# Mutating a minibinder against an N-acetyltransferase domain-containing protein

The target is an N-acetyltransferase domain-containing protein from Gammaproteobacteria.

Target sequence: MSPDFEIITPRLALRLIPSEHAHTLQRLLVESPSLHQWLDWCDEDVTLKDAQDFLLATRLNWVKTEAFGFGVYERESNSLVGMAAVNELYHTFNMASIGYWVADRYQRKGYARESIRSLAEFCFAKLNLTRVEIVCDPDNTASQALIESVGAQKEAIARNRFIFHGKPKDGVVYSLLPSDLE

Starting binder sequence: GEEEIEAIVEKLADFLVKRFGIKSPEKRAEIEAHIRRLLKEGKTPDETIEIVAAKLLEESGEKTIPDSKTKWL

The predicted pose of the binder on its target:
Amino acid sequence: MSPDFEIITPRLALRLIPSEHAHTLQRLLVESPSLHQWLDWCDEDVTLKDAQDFLLATRLNWVKTEAFGFGVYERESNSLVGMAAVNELYHTFNMASIGYWVADRYQRKGYARESIRSLAEFCFAKLNLTRVEIVCDPDNTASQALIESVGAQKEAIARNRFIFHGKPKDGVVYSLLPSDLE
Amino acid sequence: GEEEIEAIVEKLADFLVKRFGIKSPEKRAEIEAHIRRLLKEGKTPDETIEIVAAKLLEESGEKTIPDSKTKWL
Repeated sequence: MSPDFEIITPRLALRLIPSEHAHTLQRLLVESPSLHQWLDWCDEDVTLKDAQDFLLATRLNWVKTEAFGFGVYERESNSLVGMAAVNELYHTFNMASIGYWVADRYQRKGYARESIRSLAEFCFAKLNLTRVEIVCDPDNTASQALIESVGAQKEAIARNRFIFHGKPKDGVVYSLLPSDLE
Repeated sequence: GEEEIEAIVEKLADFLVKRFGIKSPEKRAEIEAHIRRLLKEGKTPDETIEIVAAKLLEESGEKTIPDSKTKWL
């Protein structure tokens, strides 16, 4: 899939973040304390170099077809507001794990919901997947509520599903199927 | 300028050799030369990393450094 590929929604364009936006990315991450609690790579000390390395890694993963990290842009202003990503592809099972974040200043505008829905539609229509998973921290009730509002179904609490600050942590597994987006 | 190009060459090469697990000084020099050529031809750093990474993937025949820092929730 081309690095120039975009997912277009009524208000958003999801596209690979160019390296020229590293300063913007860094600022959004530093200025979004609501994200620091849940994203172990994100805090007030994120440097420009960290952001630059992150954008290079995102682009490399795209070229390798291992992950697809989209920047979420407002179409009207061309402002970066967050990210939505296919984090893991499970080719044997035709499914993927996806994730998202929206910077604090852009929250409560429906951007996360719009991004998650459009990314899931991309997974089903363009990647021919039959299942999308979203794994949430059990303590992140805001993210769980948002994911449920998209129509995702809570399936289980998976033991030791991810690593947070070097330690295993349980994850709440949500799923979306094509029929859930009707 | 030439100093700016060499700084970009060093940055991109450092990133690629780390991510592909390349330890050979000869292979690093080859990667640096490729990066330098593309930048002098007017490719952006983003375009350059795309081209060089695609070539490295072709040569390896498989993924060499799986990494996903994109889990967000």

All structures and binding outcomes here are predicted, not measured.

## Trial 1: F15S

Phe15, on the binder's first helix, rests against target Leu56, Ala57 and Leu60. Replacing it with serine is favored by the calculation.

Ser15 reaches only Leu56, and the binder shifts. Binder Phe20 leaves target Leu60, while binder Arg19 gains a hydrogen bond to target Asn61 and a backbone hydrogen bond with target Lys64. These bonds may outweigh both the lost packing and the approach of two positive charges. This variant becomes the template, the best design so far, on which further mutations are made.

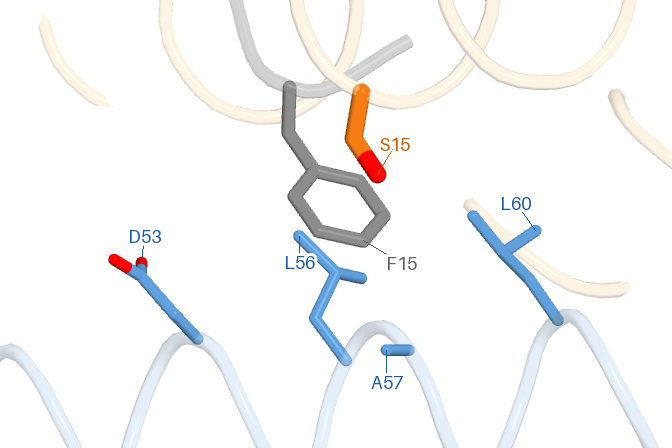
F15S near target Asp53, Leu56, Ala57 and Leu60, with the old side chain gray, the new one orange and target residues blue. In every panel, a dashed line is a polar contact in that particular model; the text follows the consensus of the predictions, so the two can differ.

## Trial 2: S15Y and L16M

Binder Ser15 contacts target Leu56, and binder Leu16 grazes target Leu60. The calculation disfavors changing them to tyrosine and methionine.

The binder shifts again. Tyr15 hydrogen-bonds to target Asp53 and meets Leu56 and Leu60, while Met16 settles against Leu60. These added contacts do not explain the decline. The template stays.

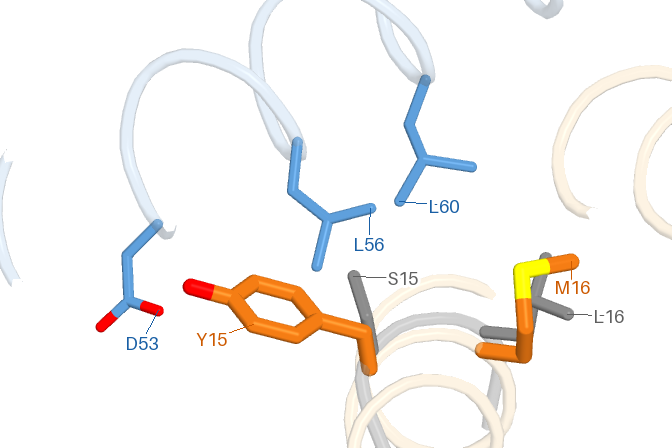
S15Y and L16M beside target Asp53, Leu56 and Leu60.

## Trial 3: I49F

Ile49, on the binder's third helix, lies against target Leu56, Arg59 and Leu60. Phenylalanine here is strongly disfavored.

The binder can no longer be placed reliably, perhaps because the rigid ring does not fit this template's arrangement. The mutation is dropped.

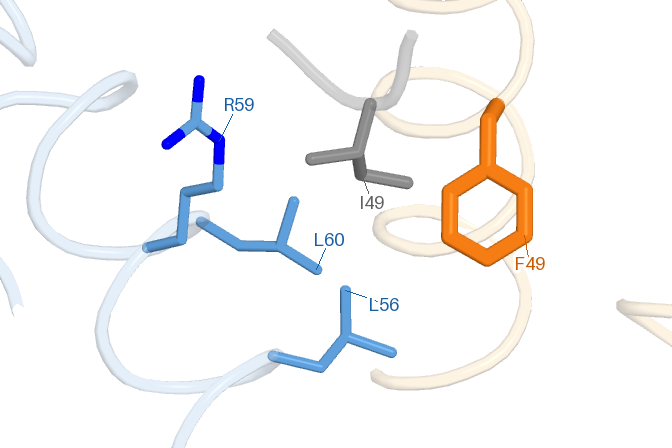
I49F with target Leu56, Arg59 and Leu60.

## Trial 4: E50I and A54V

Binder Glu50 forms a salt bridge with target Arg59 and touches target Pro3 and Val63; binder Ala54 just reaches Val63. Substituting isoleucine and valine is heavily disfavored, and neither is kept.

No dependable complex emerges. Losing the salt bridge is a plausible cause, although crowding by valine could contribute.

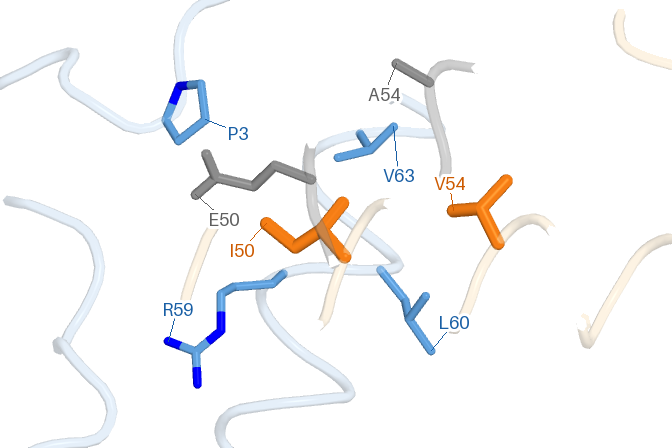
E50I and A54V near target Pro3, Arg59, Leu60 and Val63.

## Trial 5: L12S and L57A

Binder Leu12 meets target Leu56, and binder Leu57 covers target Val63 and Lys64. The calculation strongly disfavors shortening them to serine and alanine, so the template stands.

The binding position becomes uncertain. Both mutations remove nonpolar surface, which probably matters, but their effects cannot be separated here.

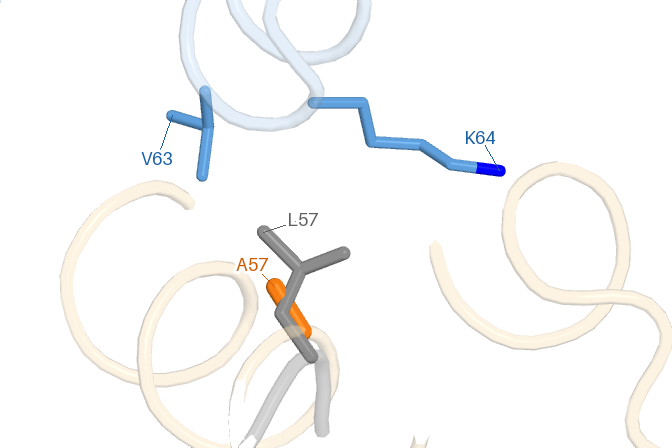
L57A, laid onto the template's pose, with target Val63 and Lys64.

## Trial 6: K11L and S15F

Binder Lys11 hydrogen-bonds to target Gln52, and binder Ser15 touches target Leu56. Introducing leucine at 11 while restoring phenylalanine at 15 is favored.

Leu11 lies against target Lys49 and Leu56, and Phe15 again covers target Leu56, Ala57 and Leu60. As the binder shifts, its Phe20 returns to Leu60 and its Arg19 loses the interactions gained in trial 1. Since serine was preferred to phenylalanine earlier, Leu11 probably makes the difference, perhaps by extending the nonpolar patch alongside the ring. Both mutations enter the template.

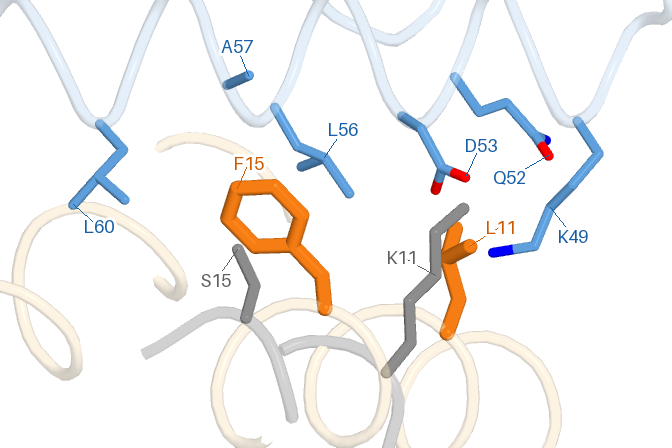
K11L and S15F with target Lys49, Gln52, Asp53, Leu56, Ala57 and Leu60.

## Trial 7: P66S and W72Y

In the binder's tail, Pro66 has no steady target partner, while Trp72 sits among target Leu39, Trp41, Phe54, Met83 and Trp101. The calculation is essentially indifferent to replacing them with serine and tyrosine.

Ser66 brushes target Lys64. Tyr72 contacts target Phe54, Met83 and Ala85 and hydrogen-bonds to Thr58, which may compensate for its smaller ring. The template is unchanged.

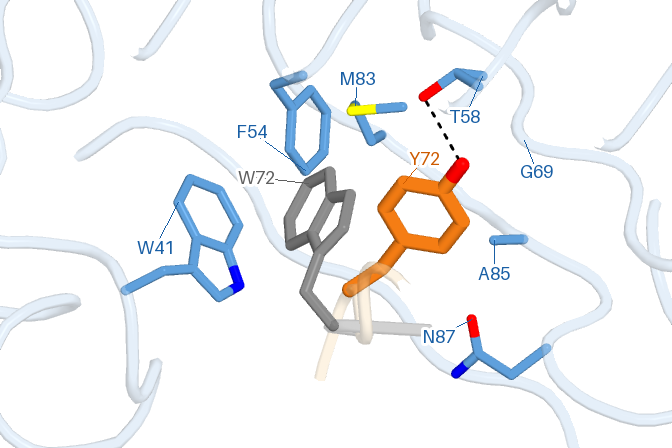
W72Y among target Trp41, Phe54, Thr58, Gly69, Met83, Ala85 and Asn87.

## Trial 8: D46Y

Binder Asp46 hydrogen-bonds to both the side chain and backbone of target Ser19 and forms a salt bridge with target Arg59. Tyrosine in its place is strongly disfavored.

The prediction finds no convincing placement. A bulky, neutral ring probably cannot replace a compact carboxylate that links two target residues. Asp46 stays.

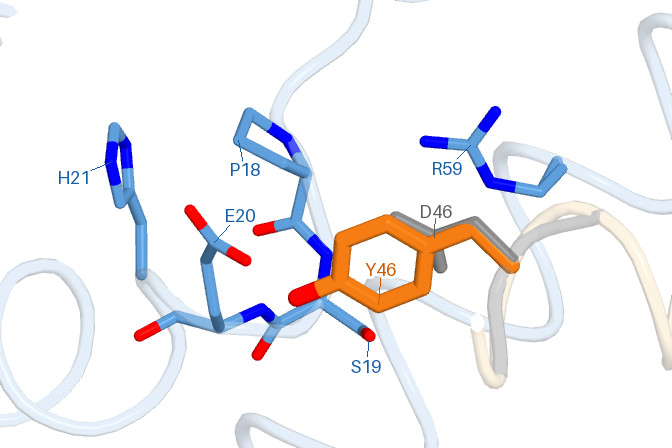
D46Y, laid onto the template's pose, near target Pro18, Ser19, Glu20, His21 and Arg59.

## Trial 9: L12M and E50K

Binder Leu12 touches target Leu56, while binder Glu50 pairs with target Arg59 beside Pro3 and Val63. Changing them to methionine and lysine is sharply disfavored, and the template keeps both originals.

The complex is too uncertain to assign contacts. Methionine is a mild substitution, so the likelier cause is the positive charge placed beside Arg59, though it is not tested alone.

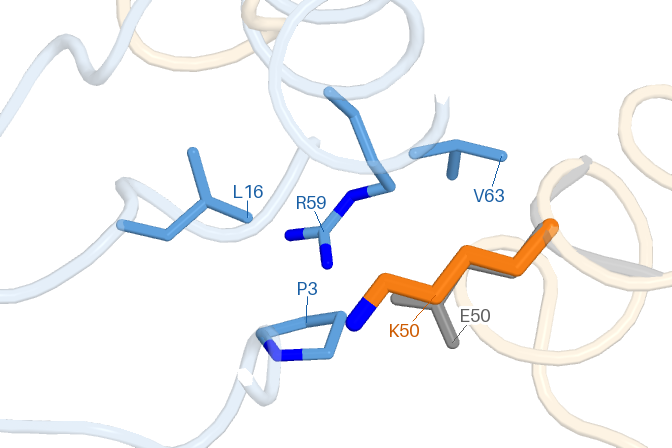
E50K, laid onto the template's pose, with target Pro3, Leu16, Arg59 and Val63.

## Trial 10: D46N and I49Y

Binder Asp46 links target Ser19 and Arg59, and binder Ile49 contacts target Leu56 and Arg59. The calculation heavily disfavors asparagine and tyrosine at these positions.

No reliable pose results. Asparagine keeps aspartate's shape but loses its charge, while tyrosine adds bulk nearby; either could be responsible. Neither is carried forward.

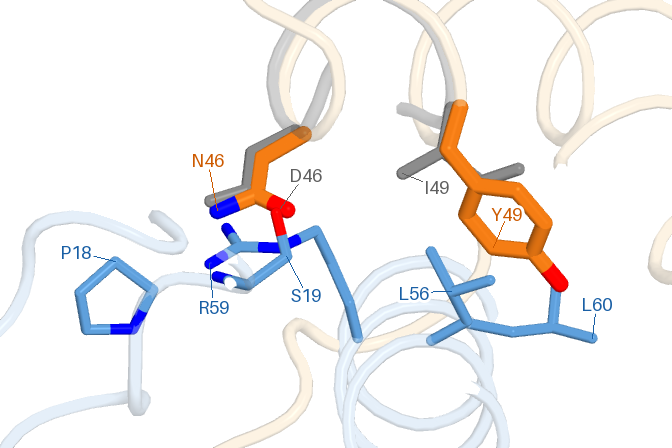
D46N and I49Y, laid onto the template's pose, near target Pro18, Ser19, Leu56, Arg59 and Leu60.

## Trial 11: L12H and T70D

Binder Leu12 rests on target Leu56. In the binder's tail, Thr70 touches target Ala57 and hydrogen-bonds to target Asn61. Replacing them with histidine and aspartate is favored by the calculation.

His12 keeps the Leu56 contact, Asp70 only skims Ala57 and Asn61, and binder Asp46 now lies near the similarly charged target Glu20. Nothing in these contacts clearly accounts for the gain. Both mutations join the template.

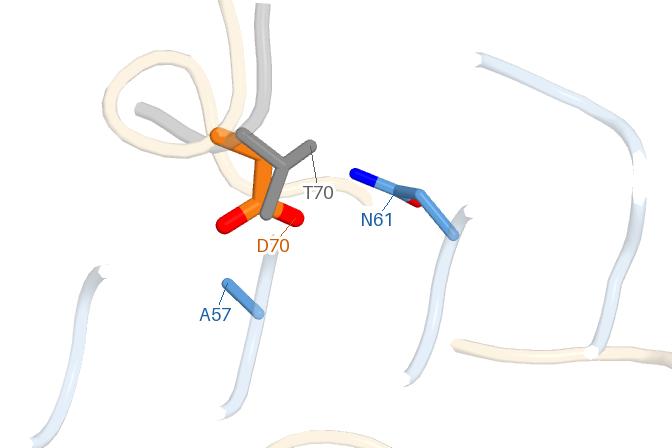
T70D beside target Ala57 and Asn61.

## Trial 12: L57G

Binder Leu57 lies across target Val63 and Lys64. Removing its side chain is disfavored.

Gly57 makes only a glancing contact with Lys64, and binder Asp46 is no longer close to target Glu20. Lost packing and glycine's tendency to destabilize helices probably explain the cost. The template keeps leucine.

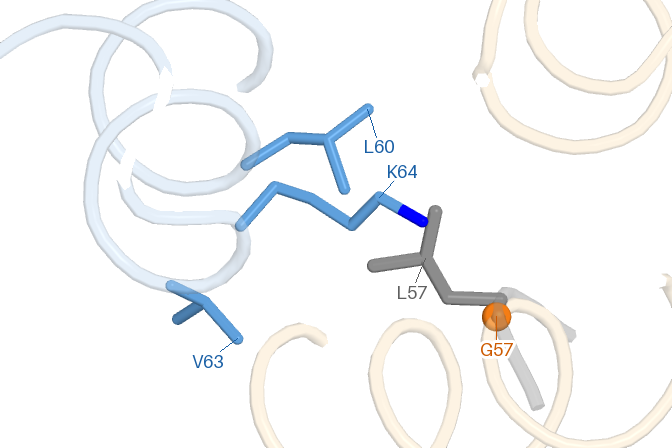
L57G with target Leu60, Val63 and Lys64.

## Trial 13: E3A

Glu3, early in the binder's first helix, makes no lasting target contact. Alanine here is neither favored nor disfavored.

Ala3 also stays clear of the target, which likely explains the indifference. The template remains as it was.

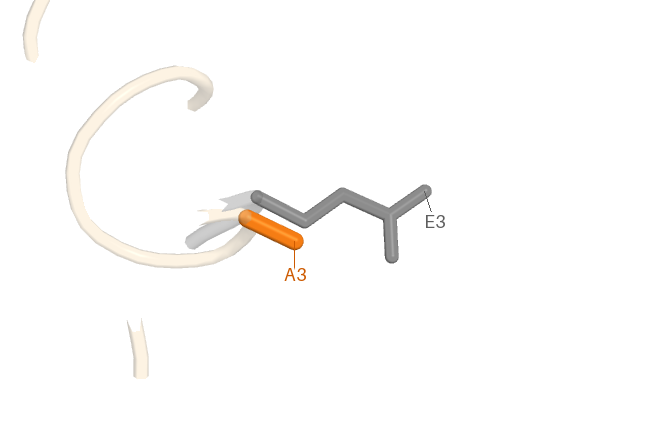
E3A, with no target residue close enough to draw.

## Trial 14: D46Y

In the current template, binder Asp46 still bonds to target Ser19 and Arg59 but also sits near target Glu20. Tyrosine is again strongly disfavored and is not kept.

The binder has no trustworthy placement. Any relief from repulsion by Glu20 seems too small to repay the lost polar bonds or the added bulk.

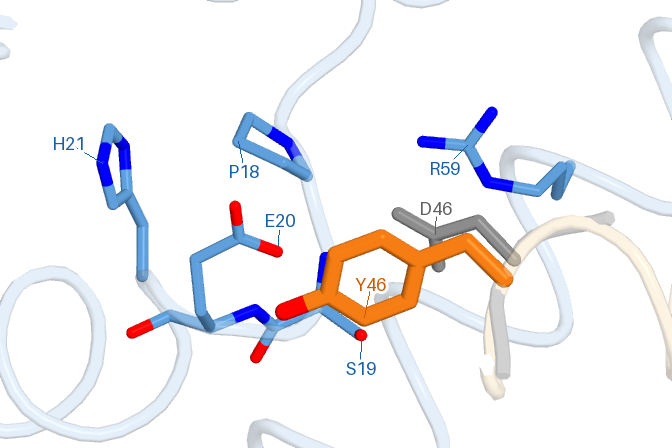
D46Y, laid onto the template's pose, beside target Pro18, Ser19, Glu20, His21 and Arg59.

## Trial 15: D46A

Alanine removes the carboxylate through which binder Asp46 holds target Ser19 and Arg59. The calculation disfavors this by a wide margin.

The pose is again unresolved. Because a small replacement fails as the large one does, crowding alone is an unlikely explanation, and the carboxylate itself appears to matter. Asp46 is retained.

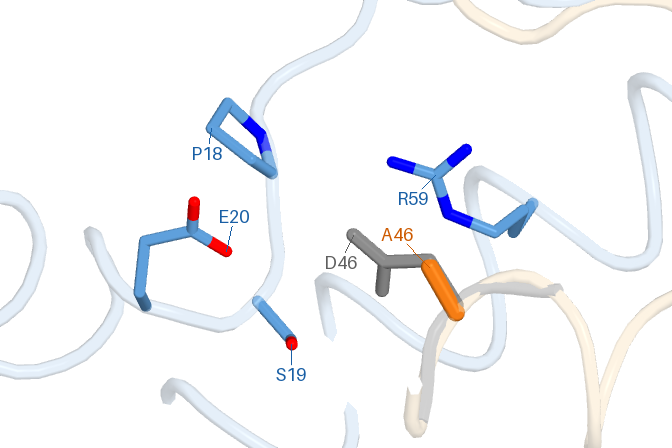
D46A, laid onto the template's pose, with target Pro18, Ser19, Glu20 and Arg59.

## Trial 16: I49F and E62G

Binder Ile49 contacts target Leu56 and Arg59, while Glu62, in the binder's loop, has no consistent target partner. The change to phenylalanine and glycine is favored, and both are carried forward.

Phe49 spans target Leu56, Arg59 and Leu60, and Gly62 lightly touches target Lys64. I49F alone was strongly disfavored in trial 3, so context matters. The intervening mutations may have made room for the ring, or Gly62 may let the loop adjust. Neither mutation can be credited alone.

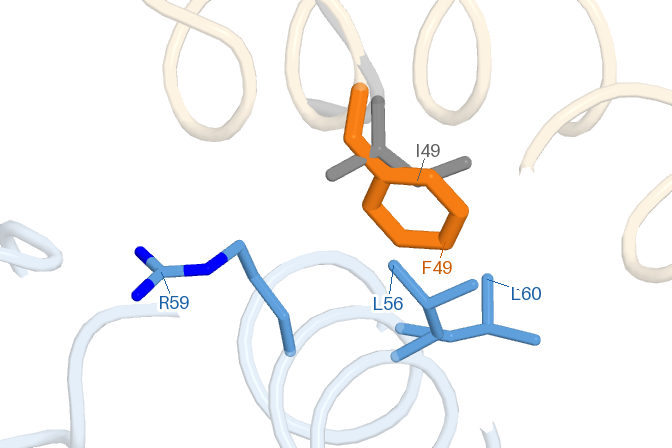
I49F against target Leu56, Arg59 and Leu60.

## The final design

The trial 16 variant is the best overall. It carries K11L, L12H, I49F, E62G and T70D, is strongly favored over the start, and has a confidently predicted interface.

Final binder sequence: GEEEIEAIVELHADFLVKRFGIKSPEKRAEIEAHIRRLLKEGKTPDETFEIVAAKLLEESGGKTIPDSKDKWL

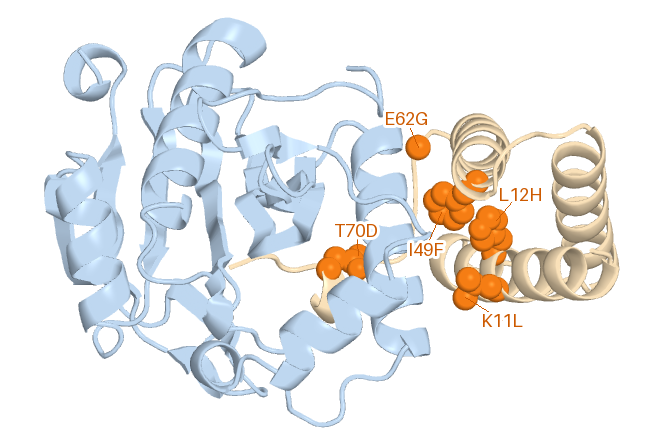
The final complex, with the target pale blue, the binder pale orange and side chains that differ from the start as orange spheres.

## What this target wants from a binder

The predictions favor two acidic binder residues around target Arg59: Asp46, which also holds target Ser19, and Glu50. Every variant lacking either is strongly disfavored, although only position 46 is tested alone.

They also favor largely nonpolar cover for the target helix bearing Leu56, Ala57, Leu60 and Val63. Binder Leu11, Phe15, Phe20, Phe49 and Leu57 supply it, helped by His12 and Arg19. In the binder's tail, position 72 places an aromatic ring against target Phe54, Met83 and Ala85, where tyrosine appears to serve about as well as tryptophan.

The predictions argue against removing or reversing the two negative charges, or stripping the side chain from binder position 57. Large rings at binder positions 15 and 49 are favored only in some backgrounds, so each is best judged together with the rest of the design.